# Fitting a nanobody to a RelE/ParE family toxin

An arginine projects from a helix of the target, a type II toxin-antitoxin system RelE/ParE family toxin from Mesorhizobium. It offers a binder a positive charge, hydrogen-bond donors and a long stem to lie against. The binder here is a 122-residue nanobody. All structures and binding effects are computed, and none has been measured.

Target sequence: MRRLIFAAQAETDLEAITEHIAKDNPFRAVTFLQELRSACFELRAMPERYSLIPRYQSSGIRRRVHDNYLIFFHVGTDTVEILHVLHGAMDYEQILFPGA

Starting nanobody: EVQLVESGGGLVQPGRSLTLSCAASGFTVSRSIMGWYRQAPGKQRELVALIRREKTGYADSVKGRFTISRDNAKNSIYLQMNSLRPEDTALYYCAKIPYTVREVDSDDFGYWGQGTQVTVSS

Co-folded model of the target and the binder:
């Protein structure tokens, strides 16, 4: 299996999501964080079954849906790097590809 | 070094009470998300209760029966378990639950103690 890596911005994303939910439901915030982490760990197996971003296929960035969030990641030789975890309603293309 | 030491487990009859304790070192519990997990034989570990700042949360199966608390002076957390049932039988773990994970080699979630056994039977 490939090694899973979280980029610094992905860690910031997970913290922000957790803090947002924890304002009203601390228990759900922790269980949802666990769900997101588990979805990321699953990417160590067969990560290329998830689609590239249609307008940015040359970037090599793939996405996985979990609930209302998108997990953006890159598949390396021996690694899967989690780049961002963003709400599907965000302008995530601007975040991922600024100035493009 | 983060260390978590659970105590207070035992064998009790249904309907009785126990208080679990967790002494923490290497970090400050009041600045952390702290929780209790349990694992029955052959089952997955499940979150039972947590405390973050001034807020607490509980699994539906224990709401109204279990209470988590924190003593900042002793750097400790507690789980008061009332009205115990046979299905509460499990190994109970104290945990420090991070918002983020910097070293990830599994889906293990946080830092754990060795656990304390709670057995509820006639």

Numbering runs sequentially along each chain and follows no antibody scheme. The arginine is target R37, which meets the nanobody's third binding loop, CDR3. The second loop, CDR2, and nearby framework cover target A22, P26, F27 and V30. Every replacement is in the nanobody, and each mutant is compared with the parent sequence, meaning the best design so far.

## CDR2 and the surface around target P26

Engineered into the starting nanobody, K55F+G57T is predicted to loosen binding. In the parent, K55 hydrogen-bonds to the backbone of target K23 and rests on target P26, while G57 grazes target F27. Phenylalanine cannot make that bond, and threonine restricts a flexible position. Either could matter, but the mutant has no reliable modelled pose to inspect.

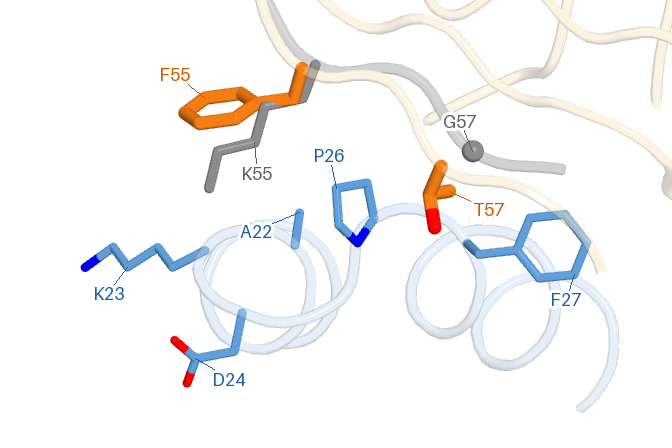
K55F+G57T near target K23, P26 and F27, with old side chains in gray, new ones in orange and target residues in blue. Dashes in these pictures mark polar contacts in a single prediction; only those that persist from model to model count as bonds in the text.

For the K55R mutant, predicted binding improves. The hydrogen bond moves from the backbone of target K23 to that of target A22, and the arginine lies against target A22, K23 and P26. Its broad guanidinium group probably fits this helix end better than lysine's amine. Elsewhere, several contacts shift, and nanobody Y37 gains a hydrogen bond to target Q34. K55R enters the parent sequence.

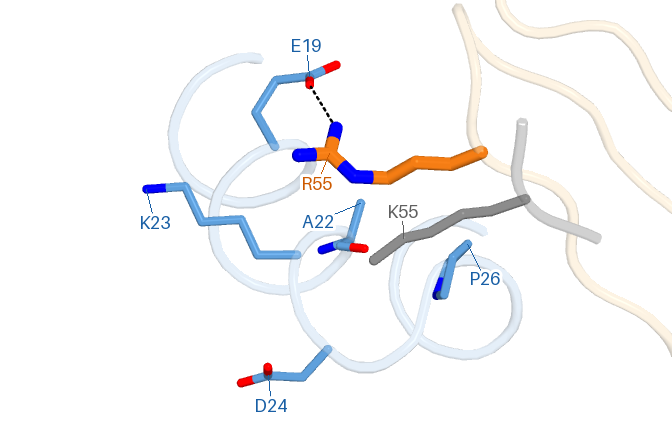
K55R beside target A22, K23 and P26.

The computed affinity of R55G+A59S comes out far behind the parent's. Serine touches target F27 as alanine does, but glycine gives up all of the arginine's contacts. That makes position 55 the likelier cause, although the replacements are not tested separately.

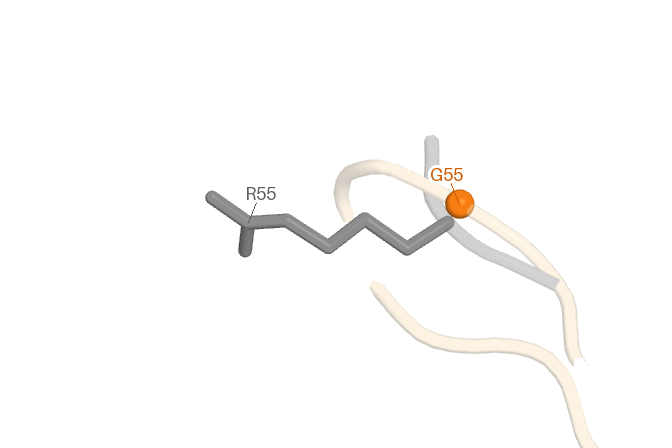
R55G, with the old binder laid onto the new pose and no target residue close enough to draw.

## CDR3 across the target's helices and strand

Modelling suggests that with Y58I+Y99L the nanobody loses a great deal of affinity. Y58 only brushes target F27, whereas Y99 nestles among target L14, E15, T18 and L33 and hydrogen-bonds to target E19. Leucine lacks both the ring and the hydroxyl, a plausible explanation, though the mutant cannot be placed with confidence.

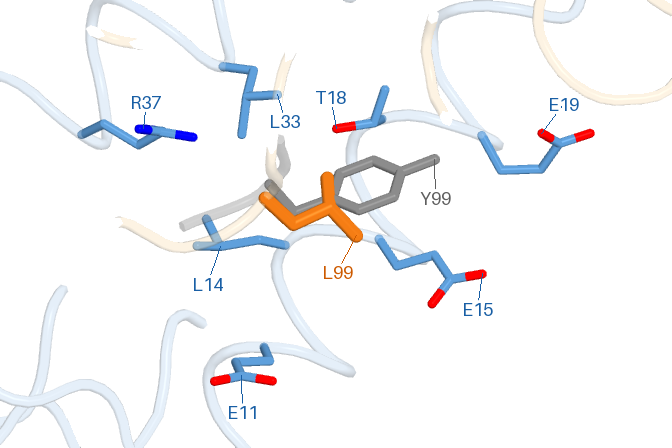
Y99L among target L14, E15, T18, E19 and L33.

Built into the parent sequence, T100W+E103F is expected to loosen binding sharply. The small T100 fits against target F6 and E11, and E103 forms a salt bridge with target R3. Tryptophan may be too bulky for the first site, and phenylalanine removes the charge at the second. The new contacts are uncertain.

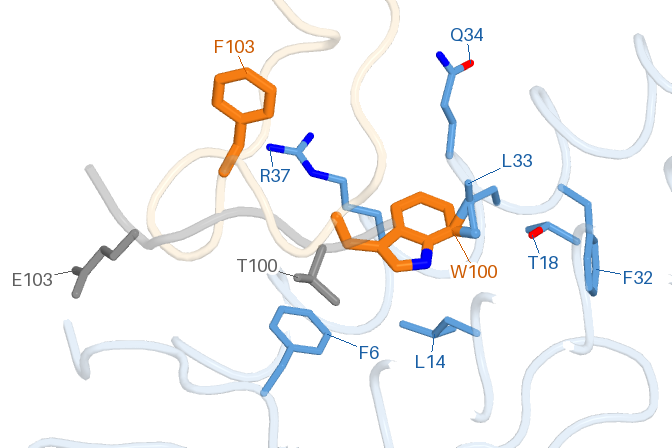
T100W+E103F, with target F6, L14, L33 and R37 among the residues drawn.

For P98V+G110D, modelled binding improves. Valine keeps the hydrogen bond that position 98 makes to target R37 through its own backbone. G110 has no lasting contact, but aspartate there forms a salt bridge with the same arginine. The added charge pair is the visible gain, though removing proline may also relax the loop. Both replacements are carried forward.

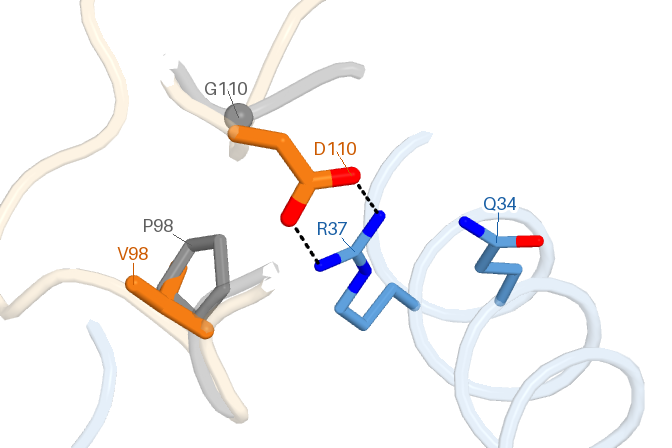
P98V+G110D beside target Q34 and R37.

Set against this new parent, Y99N+V101M falls far behind in predicted affinity, and no dependable complex emerges. V101 makes only glancing contact with target F6, so suspicion falls mainly on Y99. Asparagine can form hydrogen bonds, but it is probably too short to cover the tyrosine's patch and reach target E19.

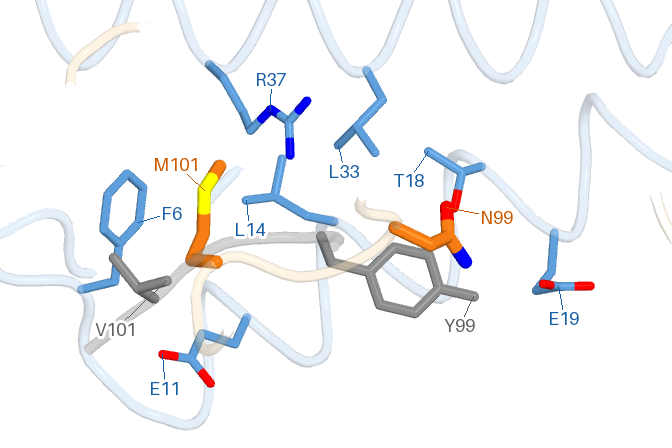
Y99N+V101M near target F6, L14, T18 and E19.

With I33T+V98L+R102I, the nanobody suffers a large loss of computed affinity. In the parent, I33 skims target V30, the V98 backbone bonds to target R37, and R102 pairs backbone to backbone with target F6. New side chains could in principle keep both bonds, so these contacts do not explain the loss, and the mutant's pose is unresolved.

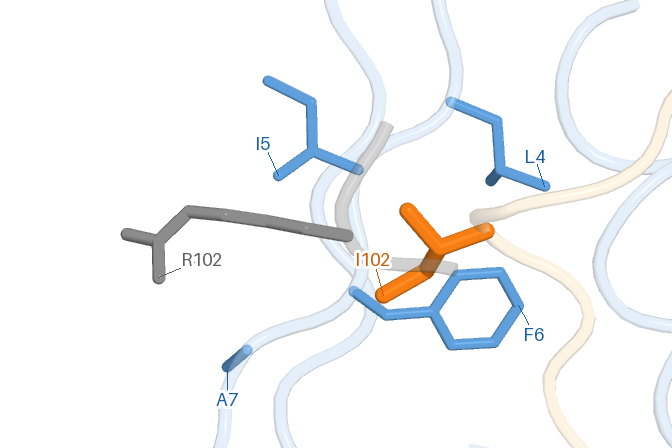
R102I near target L4, I5, F6 and A7, with the mutant laid onto the earlier design's pose.

## Charged and aromatic contacts in CDR2 and CDR3

Introducing R55H+F109E is predicted to weaken binding greatly, and it leaves no trustworthy pose. Histidine has less reach than the arginine lying along target A22, K23 and P26. F109 rests against target F6 and R37. Glutamate might seem a natural partner for that arginine, but it sacrifices the ring and may put a charge against nonpolar surface.

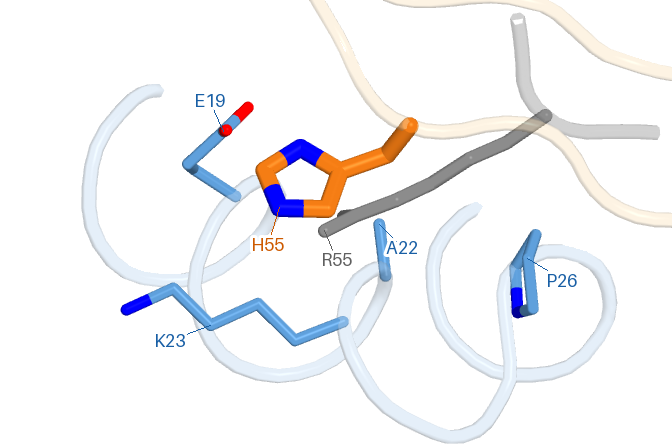
R55H near target E19, A22, K23 and P26.

For V98P+E103D+D110Y, computed binding deteriorates severely, and the arrangement of the complex is unclear. Proline restores the starting residue, which also bonds to target R37 through its backbone. The other replacements each threaten a salt bridge: aspartate at 103 may fall short of target R3, and tyrosine at 110 has no charge to offer target R37.

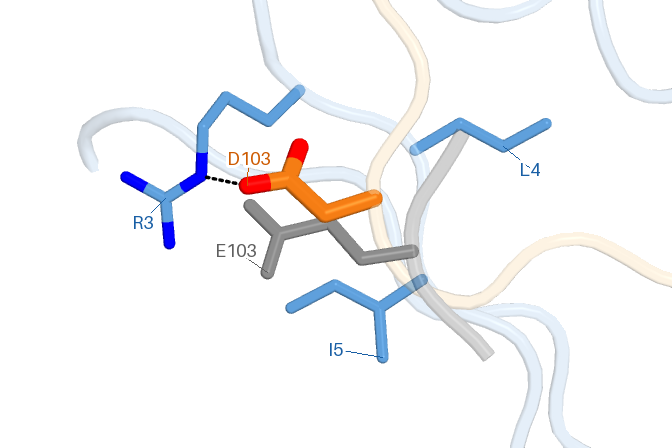
E103D beside target R3, L4 and I5.

The predicted affinity of G57D+V101K+D107N comes out ahead. D57 settles against target P26 and F27, which glycine hardly reaches. N107 keeps the aspartate's contact with target F41 and adds packing and a hydrogen bond to target S38, whose hydroxyl suits an amide. K101, like valine, only grazes target F6. The gains at 57 and 107 plausibly outweigh some packing lost by nanobody L47, R55 and Y99. All three replacements join the parent sequence.

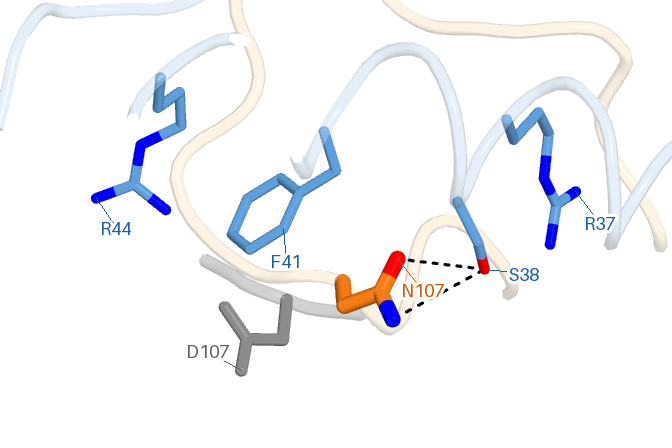
D107N near target R37, S38, F41 and R44.

Modelling suggests that T100V costs the nanobody affinity. Valine is close to threonine in shape and touches the same target residues, F6, E11 and L14. Nearby packing is redistributed: nanobody Y99 trades target L14 for L33, and nanobody V104 no longer rests on target L4. The threonine hydroxyl may help set the loop's shape, although it shows no hydrogen bond to the target.

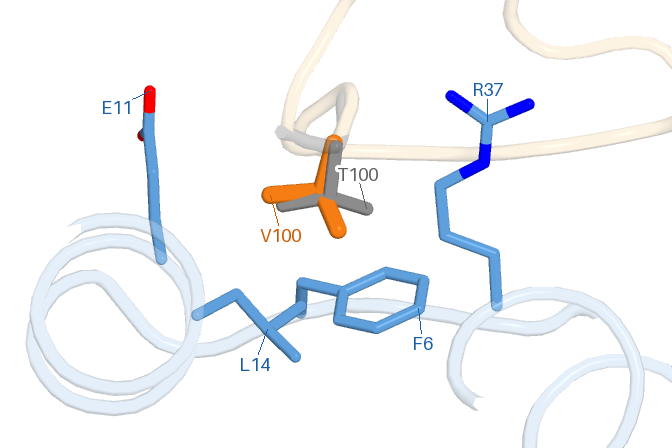
T100V among target F6, E11, L14 and R37.

Engineered into the parent sequence, R52I+F109Y tightens predicted binding. Position 52 gives up its salt bridge with target E19 for nonpolar contact with target A22, while the neighbouring nanobody R53 takes over the bridge and R55 regains packing on target P26. Y109 keeps the ring against target F6 and R37 and adds a hydrogen bond to that arginine's backbone. Either replacement could supply the benefit, and both are kept.

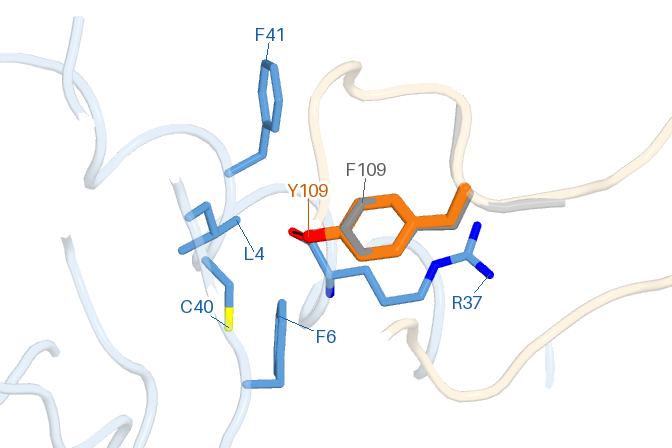
F109Y near target F6, R37, C40 and F41.

For I33P+R53K+Y109G, binding is expected to deteriorate. Proline loses the isoleucine's faint contacts with target T18 and V30. K53 touches target E19 but lacks the arginine's salt bridges to target E15 and E19. G109 loses the ring and its hydrogen bond, keeping only a trace of contact with target R37. The blame cannot be divided among these losses.

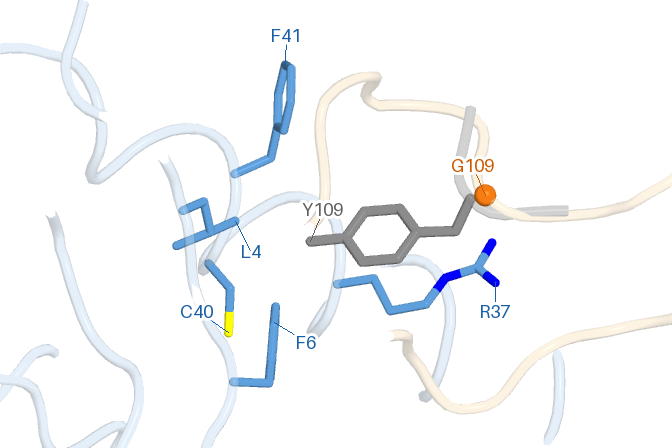
Y109G near target F6, R37 and F41.

In computed affinity, I52Y+V98Y+Y99H comes out behind the parent. Y52 keeps contact with target A22 and adds target T18, and Y98 retains the backbone bond to target R37. H99 covers the same patch as tyrosine but no longer hydrogen-bonds to target E19. That missing bond is a reasonable suspect, though the added bulk at 52 and 98 may contribute.

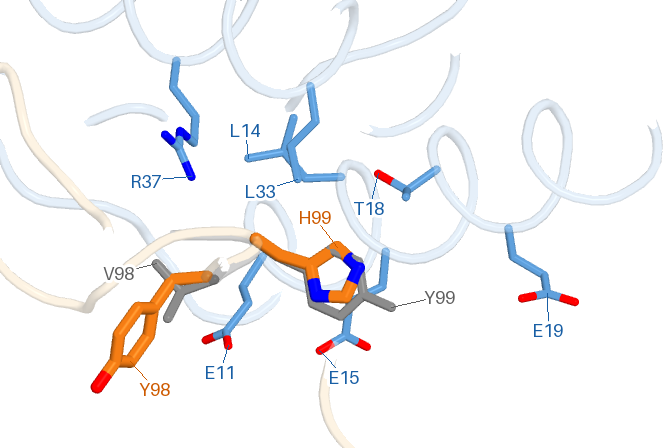
V98Y+Y99H near target L14, E15, T18, E19 and R37.

With N107T+Y109R, the nanobody loses affinity in the model. T107 lacks the asparagine's bond to target S38 and scarcely reaches target F41. R109 holds no stable contact where tyrosine engages target F6 and R37, perhaps because the two arginines repel each other.

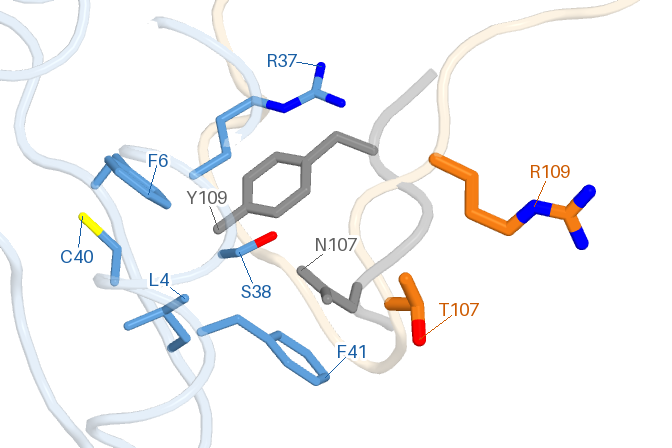
N107T+Y109R near target F6, R37, S38 and F41.

Added to the parent sequence, R53K+V98F is predicted to loosen binding. F98 preserves the backbone bond to target R37. K53 forms a salt bridge with target E19 alone, whereas arginine's wider head spans target E15 and E19. Both mutants containing R53K lose the bridge to target E15, which suggests that it matters, but neither isolates the replacement.

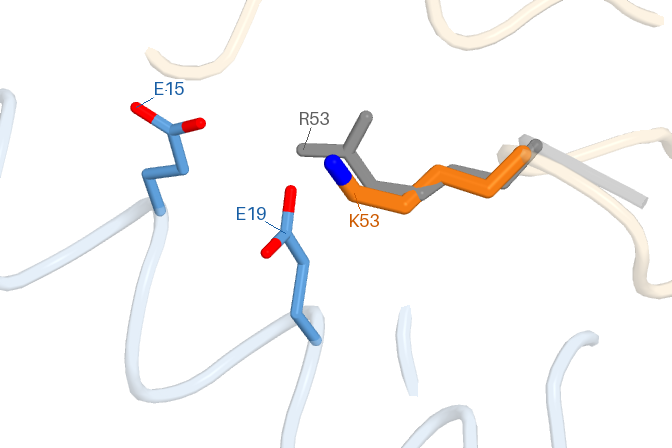
R53K beside target E15 and E19.

## The whole interface

The best design carries R52I+K55R+G57D+P98V+V101K+D107N+F109Y+G110D. It is predicted to bind far better than the starting nanobody, and its interface is modelled with confidence.

Final sequence: EVQLVESGGGLVQPGRSLTLSCAASGFTVSRSIMGWYRQAPGKQRELVALIIRERTDYADSVKGRFTISRDNAKNSIYLQMNSLRPEDTALYYCAKIVYTKREVDSNDYDYWGQGTQVTVSS

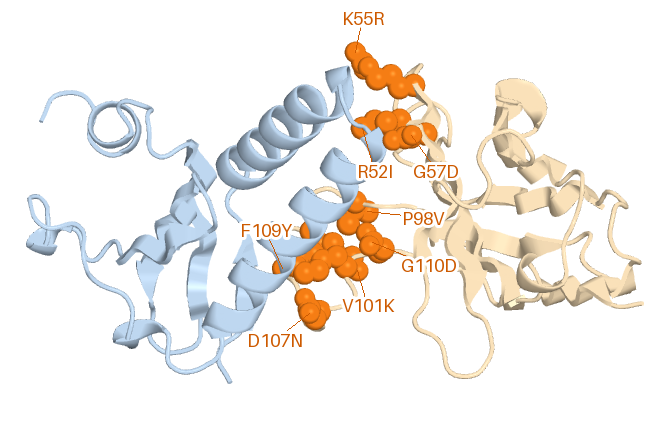
The final complex, with the target in pale blue, the nanobody in pale orange and side chains that differ from the start as orange spheres.

The predictions favor a binder that surrounds target R37, with a backbone hydrogen bond from position 98, an aromatic ring at 109, such as tyrosine, and aspartate at 110. Along the helix bearing target E15 and E19, they favor tyrosine at 99, threonine at 100 and arginine at 53. Arginine at 55 suits the end of that helix, while nanobody L47, L50, I52, D57, A59 and I97 cover the surface formed by target A22, P26, F27 and V30.

At the target's strand, the favored design pairs the backbones of nanobody R102 and V104 with target F6 and L4, and keeps glutamate at 103 for target R3. Nearby, asparagine at 107 suits target S38 and F41.

The predictions argue against smaller side chains at 55 and 99, valine or great bulk at 100, loss of the ring at 109, and weakening the salt bridges from 53, 103 and 110. Only K55R and T100V are tested alone, so the other preferences are inferences from combined replacements and modelled contacts.